The target is an ASCH domain-containing protein from Pontibacter.

Target sequence: MTKAETEIIDHLHFHEKYLELVQQRRKTSTVRLGYVLPNAIQLPLVFGDMPLPEKAQIEKLDFTKSFSDLTEADALTDGFESLETLRADLKVFYPDITAEDRCTIIYFKLLPA

Starting antibody Fv, with the heavy chain (HC) and light chain (LC) each numbered sequentially: VH: QVQLVQSGAEVKKPGSSVKVSCKASGGSFKDDIISWVRQAPGQGLEWMGWIFPVTGHANYAQKFQGRVIITADESSNTAYMELNSLKSEDTAVYYCAKGDLDLNGEKPPPPLFIAKIWGQGTMVTVSS VL: DIVLTQTPLSLPVSLGDQASISCRSSQSSDDELSEDFLHWYLQKPGQSPKLLIYKASNRASGVPDRFSGSGSGTDFTLKISRVEAEDLGVYFCSQPQRIPITTFGAGTKLELK

Predicted starting complex, target first:
């Protein structure tokens, strides 16, 4: 019995604009629409079309928040200066996102190559 | 405090099936991963698979693919593991286990696949 | 699949002894993991397994500080500084790799001489 679809991922894919933030360890989480599960505890990282030699170690998953439940703390770990800027960015990637939509927060640590 | 309470012991004939239940009490397993692990007498622990109850999505260890079905009923807070085509080597104690998604608890947080809270176990004996 | 090799398989002790249990991972090139992702469980006689140490060295909530974990790469160690009667049982190491695979060691039985 399936109520909602689950996305299984085999890598973390980011827009290339986040490369520096992830490399500086200023971005240690990412917000995804829906229910997202990794297929391993270490995942390859890809920025745009560029794979990194480093991998991400998955530290935690948080399935408890909708878009409207996101907080300032969630924005900070995602590498944004405010909740407002996080939400604006999410609307760029997910134009149809609503307040009630479920989000997955993936927490990760960048591993040395 | 969440507890996982499993169904009672079963004696089965080879070729039959068994369905073990695992009910969460004192809380919910919604938004969590439930794993199934077995232990043959005098043997170690063997991971069978997991389910994400909120969506019903399940994954199985390759050894059990095609013989095991893991399901969940979110409304009753219960997960199930069904093992088909039983053989004598399937005689084991079967456990359900879950993680803990508490962001304010452990630092660093445990990874997704860790089994922190365990059921009491269900003995399944397969004999003619 | 990863094979976890525990030594010794049986460890007879007297109460108050130090105890040391080893776990070695077989690691393959396709399953490179951070050495921090090894976990330890204790199964007391007649009970379910209980998490002791996660990510090599972090004690789970409620675990006494006489338990410590260490190691990196393929070699990991669990130490008990002063064995108490409640510590008797079988110790398992565990290393999750990829969905759906989680590997357990064969166990080390800590028992009285």
């Amino acid at each position: 019995m399936t109520k909602a679809e689950t996305e299984i991922i085999d890598h973390l894919h980011f827009h290339e604009k986040y490369l520096e933030l992830v490399q500086q360890r200023r971005k240690t989480s990412t917000v995804r629409l829906g229910y997202v599960l990794p297929n391993a505890i270490q995942l390859p990282l890809v920025f745009g079309d560029m794979p990194l030699p480093e991998k991400a170690q998955i530290e935690k998953l948080d399935f408890t928040k909708s878009f409207s439940d996101l907080t300032e703390a969630d924005a900070l770990t995602d590498g944004f200066e405010s909740l407002e800027t996080l939400r604006a960015d999410l609307k760029v990637f997910y134009p149809d996102i609503t307040a009630e939509d479920r989000c997955t927060i993936i927490y990760f640590k960048l591993l040395p190559a | 405090q969440v507890q996982l309470v499993q169904s009672g012991a079963e004696v089965k004939k080879p070729g039959s099936s068994v369905k073990v239940s695992c009910k969460a009490s004192g809380g919910s397993f919604k938004d969590d991963i439930i794993s199934w692990v077995r232990q043959a007498p005098g043997q170690g622990l063997e991971w069978m698979g997991w389910i994400f109850p909120v969506t019903g999505h399940a994954n199985y260890a390759q050894k059990f693919q095609g013989r095991v079905i893991i399901t969940a009923d979110e409304s009753s807070n219960t997960a199930y593991m069904e093992l088909n085509s039983l053989k004598s080597e399937d005689t084991a104690v079967y456990y359900c286990a879950k993680g803990d998604l508490d962001l304010n608890g452990e630092k660093p947080p445990p990874p997704l696949f860790i089994a922190k809270i365990w059921g009491q176990g269900t003995m399944v004996t397969v004999s003619s | 699949d990863i094979v976890l090799t525990q030594t010794p398989l049986s460890l007879p002790v007297s109460l108050g002894d130090q105890a040391s249990i080893s776990c070695r991972s077989s690691q393959s090139s396709d399953d490179e993991l951070s050495e921090d992702f090894l976990h330890w469980y204790l199964q007391k006689p007649g009970q379910s397994p209980k998490l002791l140490i996660y990510k090599a060295s972090n004690r789970a909530s409620g675990v006494p500080d006489r338990f410590s974990g260490s190691g990196s790469g393929t070699d990991f160690t669990l130490k008990i500084s002063r064995v108490e009667a409640e510590d008797l049982g079988v110790y398992f190491c565990s290393q999750p790799q990829r969905i759906p695979i989680t590997t357990f060691g064969a166990g080390t039985k800590l028992e009285l001489k």

All structures and binding outcomes here are computed predictions, not laboratory measurements.

The first candidate carried HC T55Y, in CDR-H2, and the modelled interaction got far weaker. The threonine had nestled against the target's A4, T6 and Y35 and hydrogen-bonded to T6. With tyrosine, no reliable binding pose emerged, perhaps because the ring was too bulky for that spot. The starting design remained the parent sequence, the best so far and the base for the next mutation.

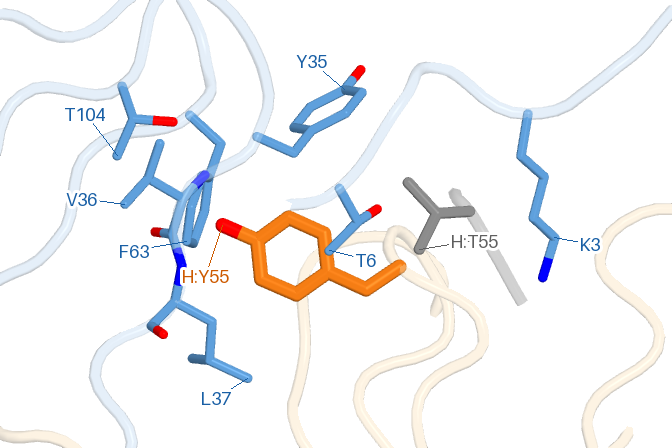
HC T55Y near target T6, Y35 and F63, with the old side chain gray, the new one orange and target residues blue. Dashes in these pictures mark polar contacts in a single prediction; the discussion ignores those that don't recur across predictions.

HC T55M also came out far behind in the prediction. Methionine is slimmer and more flexible than tyrosine, but it too left the pose uncertain. Both replacements were longer than threonine and lacked its hydroxyl close to the backbone, so either size or the bond to target T6 could have mattered.

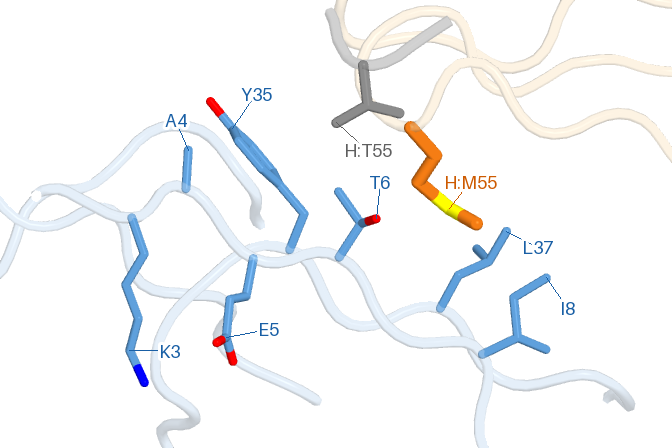
HC T55M with target A4, T6 and Y35.

Pairing HC D31Y with LC E32L made the modelled interaction much stronger. In CDR-H1, the aspartate had rested against target F63, whereas the tyrosine reached Y35 and T64 as well, plausibly a better match for that aromatic patch. In CDR-L1, the glutamate had only grazed target Q42, and the leucine formed a backbone hydrogen bond to it. Either mutation could have driven the gain, and both entered the parent sequence.

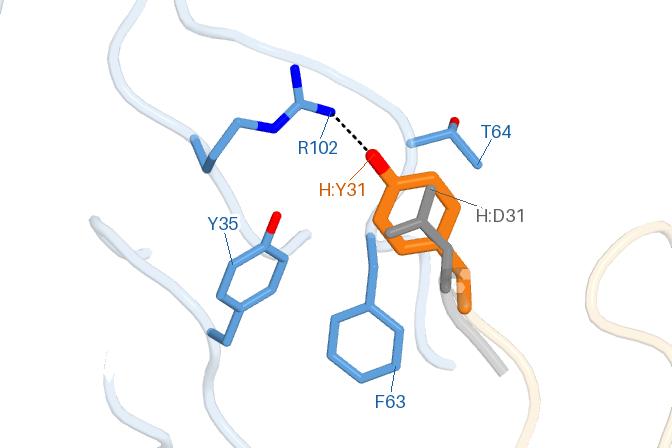
HC D31Y with target Y35, F63, T64 and R102.

A candidate combining HC Y31A and LC F37Y fell behind in the prediction. Alanine lost target Y35 and only brushed F63 and T64, while the new tyrosine in CDR-L1 lay against target I41 and Q57 just as phenylalanine had. Removing the HC ring seemed the likelier cause, though the added LC hydroxyl could also have carried a cost.

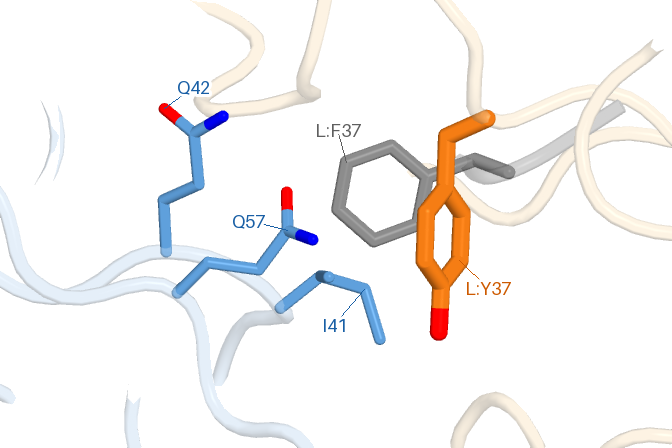
LC F37Y with target I41, Q42 and Q57.

With LC L33P, the modelled interaction was essentially unchanged. This CDR-L1 leucine had only skimmed target Q42, and proline made no lasting contact, so there was apparently little to lose. The parent sequence kept its leucine.

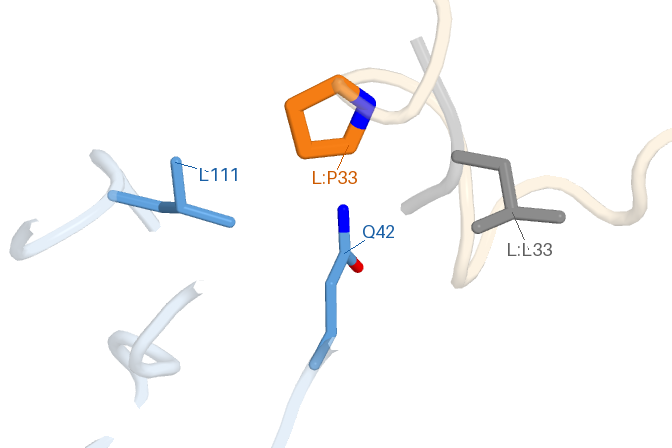
LC L33P with target Q42 and L111, the old binder overlaid on the new pose.

LC Q97L, in CDR-L3, came out ahead in the prediction and was carried forward. The glutamine had made no consistent contact, but the leucine's backbone hydrogen-bonded to the backbone of target I41. Since the side chain takes no part in such a bond, leucine may have helped indirectly, by settling the loop in a suitable shape.

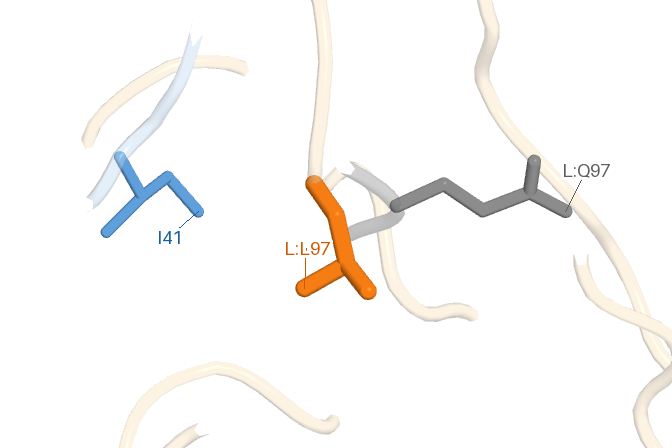
LC Q97L with target I41.

The modelled interaction got weaker with HC G56Q and LC P96K together. The CDR-H2 glycine had lightly touched target K3, and glutamine made no stable contact. In CDR-L3, lysine leaned on target I41, which proline had only grazed, and HC F113 gained contact with target L61. The added contacts did not explain the decline. Glycine and proline both have unusual backbone preferences, so replacing either may have disturbed a loop.

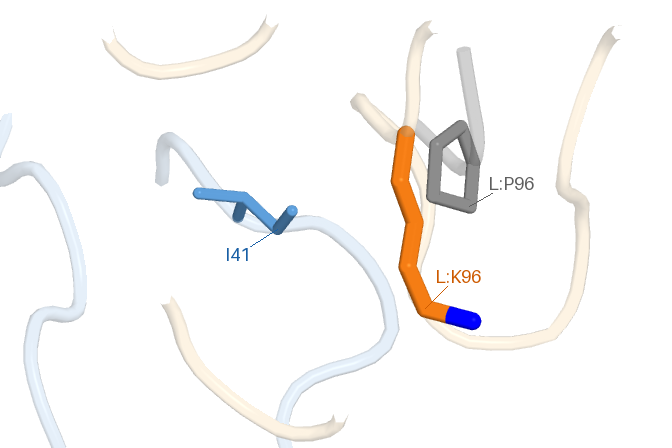
LC P96K with target I41.

HC Y31N with HC T55V landed far behind the parent sequence in the prediction. Asparagine hydrogen-bonded to the backbone of target L61 and F63 and touched T64, but gave up Y35. Valine, about the size of threonine but without a hydroxyl, kept target T6 and Y35, traded A4 for F63 and lost the hydrogen bond to T6.

The pose shifted too. HC W50, F52 and H57 parted from target L37, Y35 and T6, respectively, and new contacts elsewhere evidently did not compensate. This fitted a need for the threonine hydroxyl, although the simultaneous loss of the tyrosine left the blame unresolved.

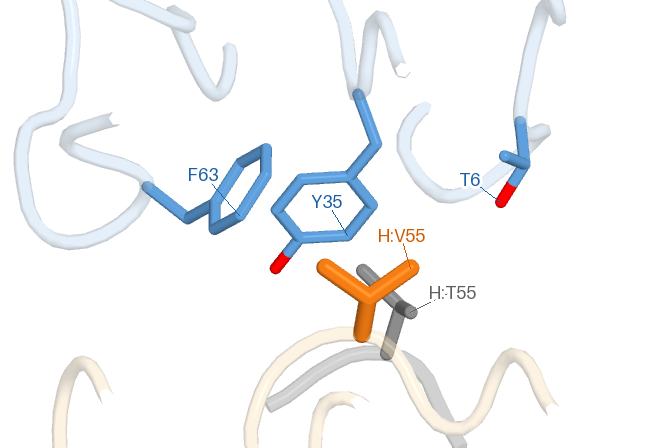
HC T55V with target T6, Y35 and F63, the old binder overlaid on the new pose.

The combination of HC D102M and LC I101T strengthened the modelled interaction and became the parent sequence. The CDR-H3 aspartate had had no regular partner, while methionine lay across target D62, F63 and T64. An uncharged chain probably suited that acidic and aromatic stretch better. Next door, HC L101 gained a backbone-to-backbone hydrogen bond with target L61 and packed against L61 and F63, though HC Y31 let go of target Y35 and HC L112 of target L61. LC position 101, in CDR-L3, made no persistent contact before or after, so the contacts pointed to methionine without proving it responsible.

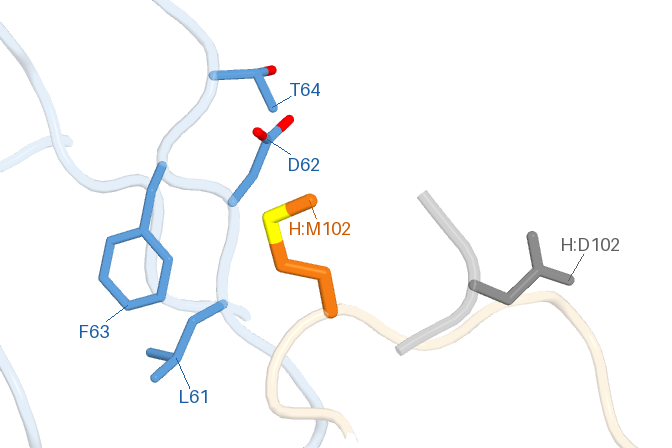
HC D102M with target L61, D62, F63 and T64, the old binder overlaid on the new pose.

Changing that residue again, with HC M102L, weakened the modelled interaction. Leucine held on to target T64 but lost D62 and F63. Being hydrophobic was apparently not enough, and methionine's longer, unbranched chain may have followed the surface more closely.

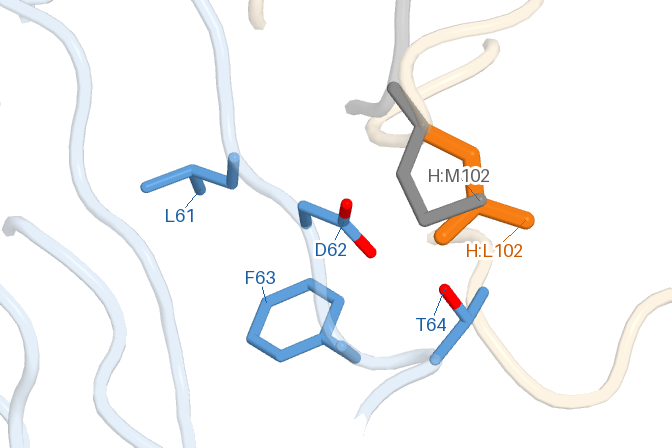
HC M102L with target L61, D62, F63 and T64.

LC S29L came out behind in the prediction. Neither serine nor leucine at this CDR-L1 position engaged the target, so the effect was presumably indirect. HC L101 and M102 picked up target L37 and L61, respectively, but HC F113 lost its hold on target P38, A40 and I41, which may have been the costlier change.

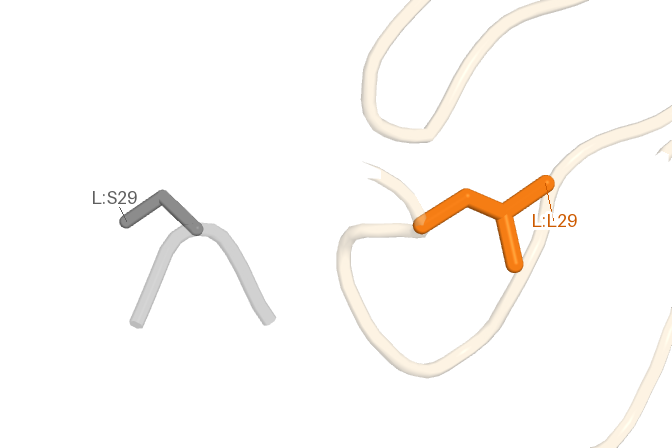
LC S29L, the old binder overlaid on the new pose, with no target residue close enough to draw.

HC F113Y, in CDR-H3, also gave a weaker modelled interaction. Phenylalanine had covered target P38, A40 and I41, whereas tyrosine retained only I41. Those side chains are nonpolar and offer a hydroxyl no partner, which could explain why such a small addition was unwelcome.

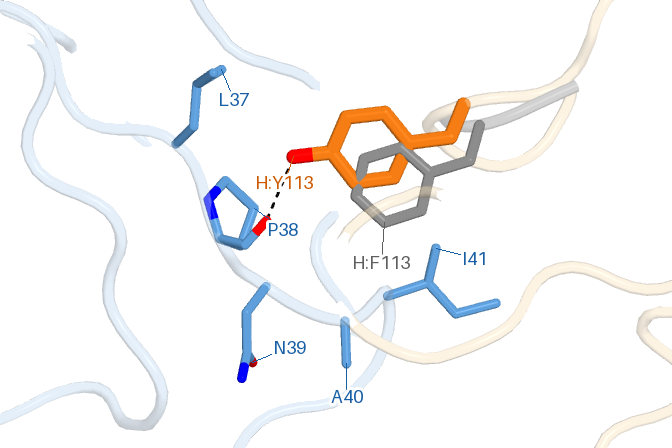
HC F113Y with target P38, A40 and I41.

For LC P96D, the modelled interaction was far weaker. Aspartate made only glancing contact with target I41, as proline had, but HC F52 lost target L37 and HC F113 lost target P38 and A40. As with the earlier lysine, a charged residue had replaced a rigid ring. The proline may have supported the shape of the binding surface despite contributing little contact itself.

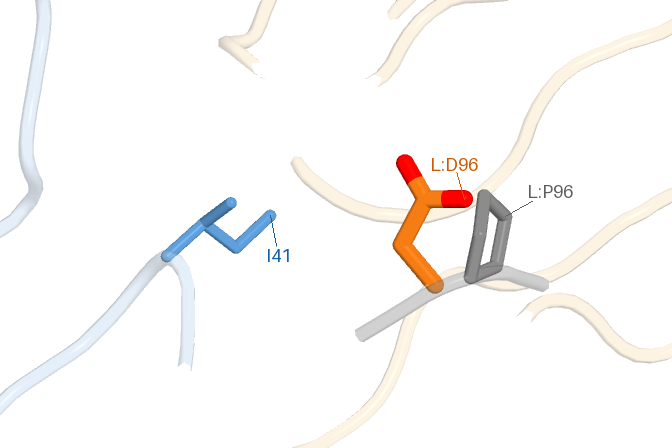
LC P96D with target I41.

HC V54G dropped far behind in the prediction. The CDR-H2 valine had pressed against target Y35, which glycine scarcely reached. HC Y31 regained that tyrosine, while HC M102 lost target D62. Removing the side chain probably sacrificed useful hydrophobic packing and may also have loosened the loop beside HC T55.

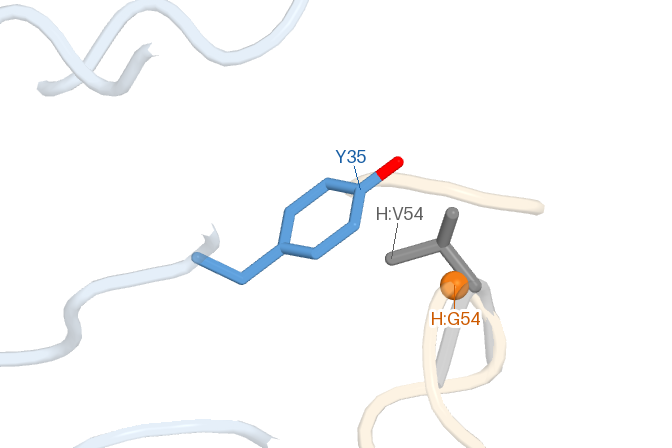
HC V54G with target Y35.

Together, HC P109E and LC L33D made the modelled interaction weaker. The CDR-H3 proline had contacted target E59 and K60 in the starting design but no longer did so steadily. Glutamate just reached E59, placing like charges near each other. LC L33 had by now settled against target Q42, which aspartate only brushed, and HC F113 also lost target P38. Charge repulsion, a looser loop or the lost packing could each have contributed.

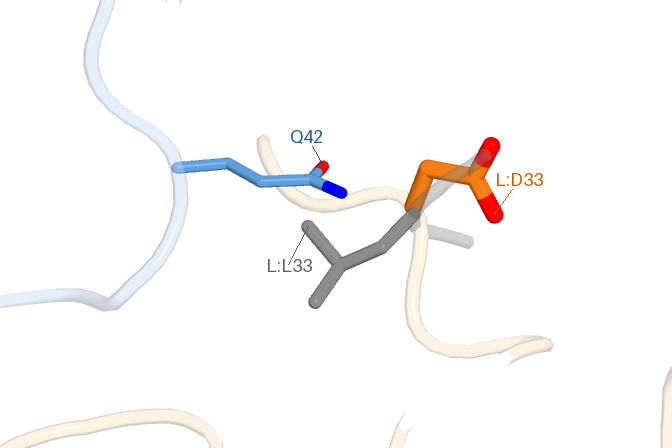
LC L33D with target Q42.

When LC L33D was paired with LC D31T, the candidate came out about level in the prediction and was not adopted. In CDR-L1, the new aspartate lost target Q42, while threonine grazed it from a position that had made no stable contact. HC T55 also gained target E5. This suggested that LC L33 was dispensable and that HC P109E had caused the previous decline, unless the threonine was masking a loss.

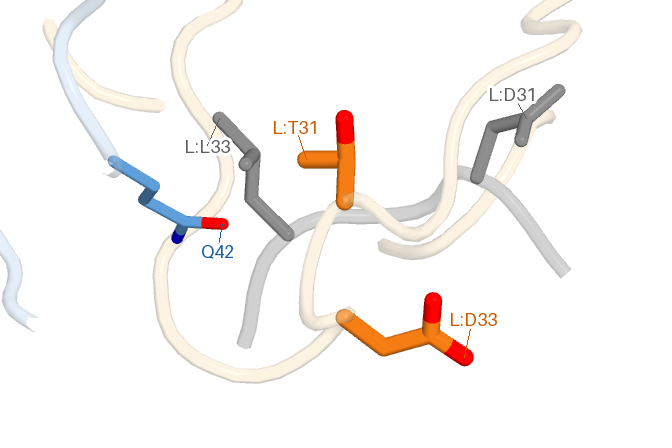
LC L33D and LC D31T with target Q42, the old binder overlaid on the new pose.

The best design overall carried HC D31Y and D102M with LC E32L, Q97L and I101T. It came out far ahead of the start in the prediction, with a confidently modelled interface.

Final sequence: VH: QVQLVQSGAEVKKPGSSVKVSCKASGGSFKYDIISWVRQAPGQGLEWMGWIFPVTGHANYAQKFQGRVIITADESSNTAYMELNSLKSEDTAVYYCAKGDLMLNGEKPPPPLFIAKIWGQGTMVTVSS VL: DIVLTQTPLSLPVSLGDQASISCRSSQSSDDLLSEDFLHWYLQKPGQSPKLLIYKASNRASGVPDRFSGSGSGTDFTLKISRVEAEDLGVYFCSQPLRIPTTTFGAGTKLELK

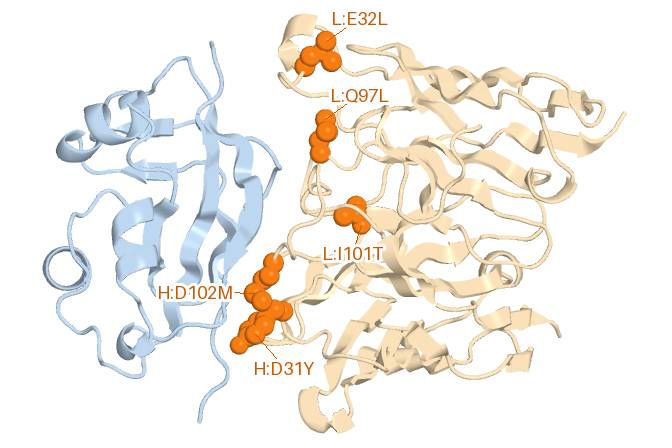
The final complex, with the target pale blue, the binder pale orange and side chains that differ from the start as orange spheres.

Against this target, the predictions favored aromatic and hydrophobic side chains around its Y35, L37 and F63. HC W50 and F52 supplied rings there, HC V54 provided compact packing on target Y35, and HC T55 offered a small side chain with a hydroxyl for target T6. Along target L61 to T64, the preferred set was HC Y31, L101 and the flexible M102, although the tyrosine was never changed on its own.

On target P38, A40 and I41, the predictions favored the plain phenyl ring of HC F113. Nearby, LC L97 and I99 made backbone hydrogen bonds to target I41 and N39, apparently helped by proline at LC 96. LC F37 lay against target I41 and Q57, and the acidic LC E35 bonded to target Q57 and K109, while LC 33 seemed tolerant of change.

The changes to avoid, by these predictions, were larger residues at HC 55, glycine at HC 54, leucine at HC 102 or LC 29, a hydroxyl on the HC 113 ring and a charge in place of LC P96.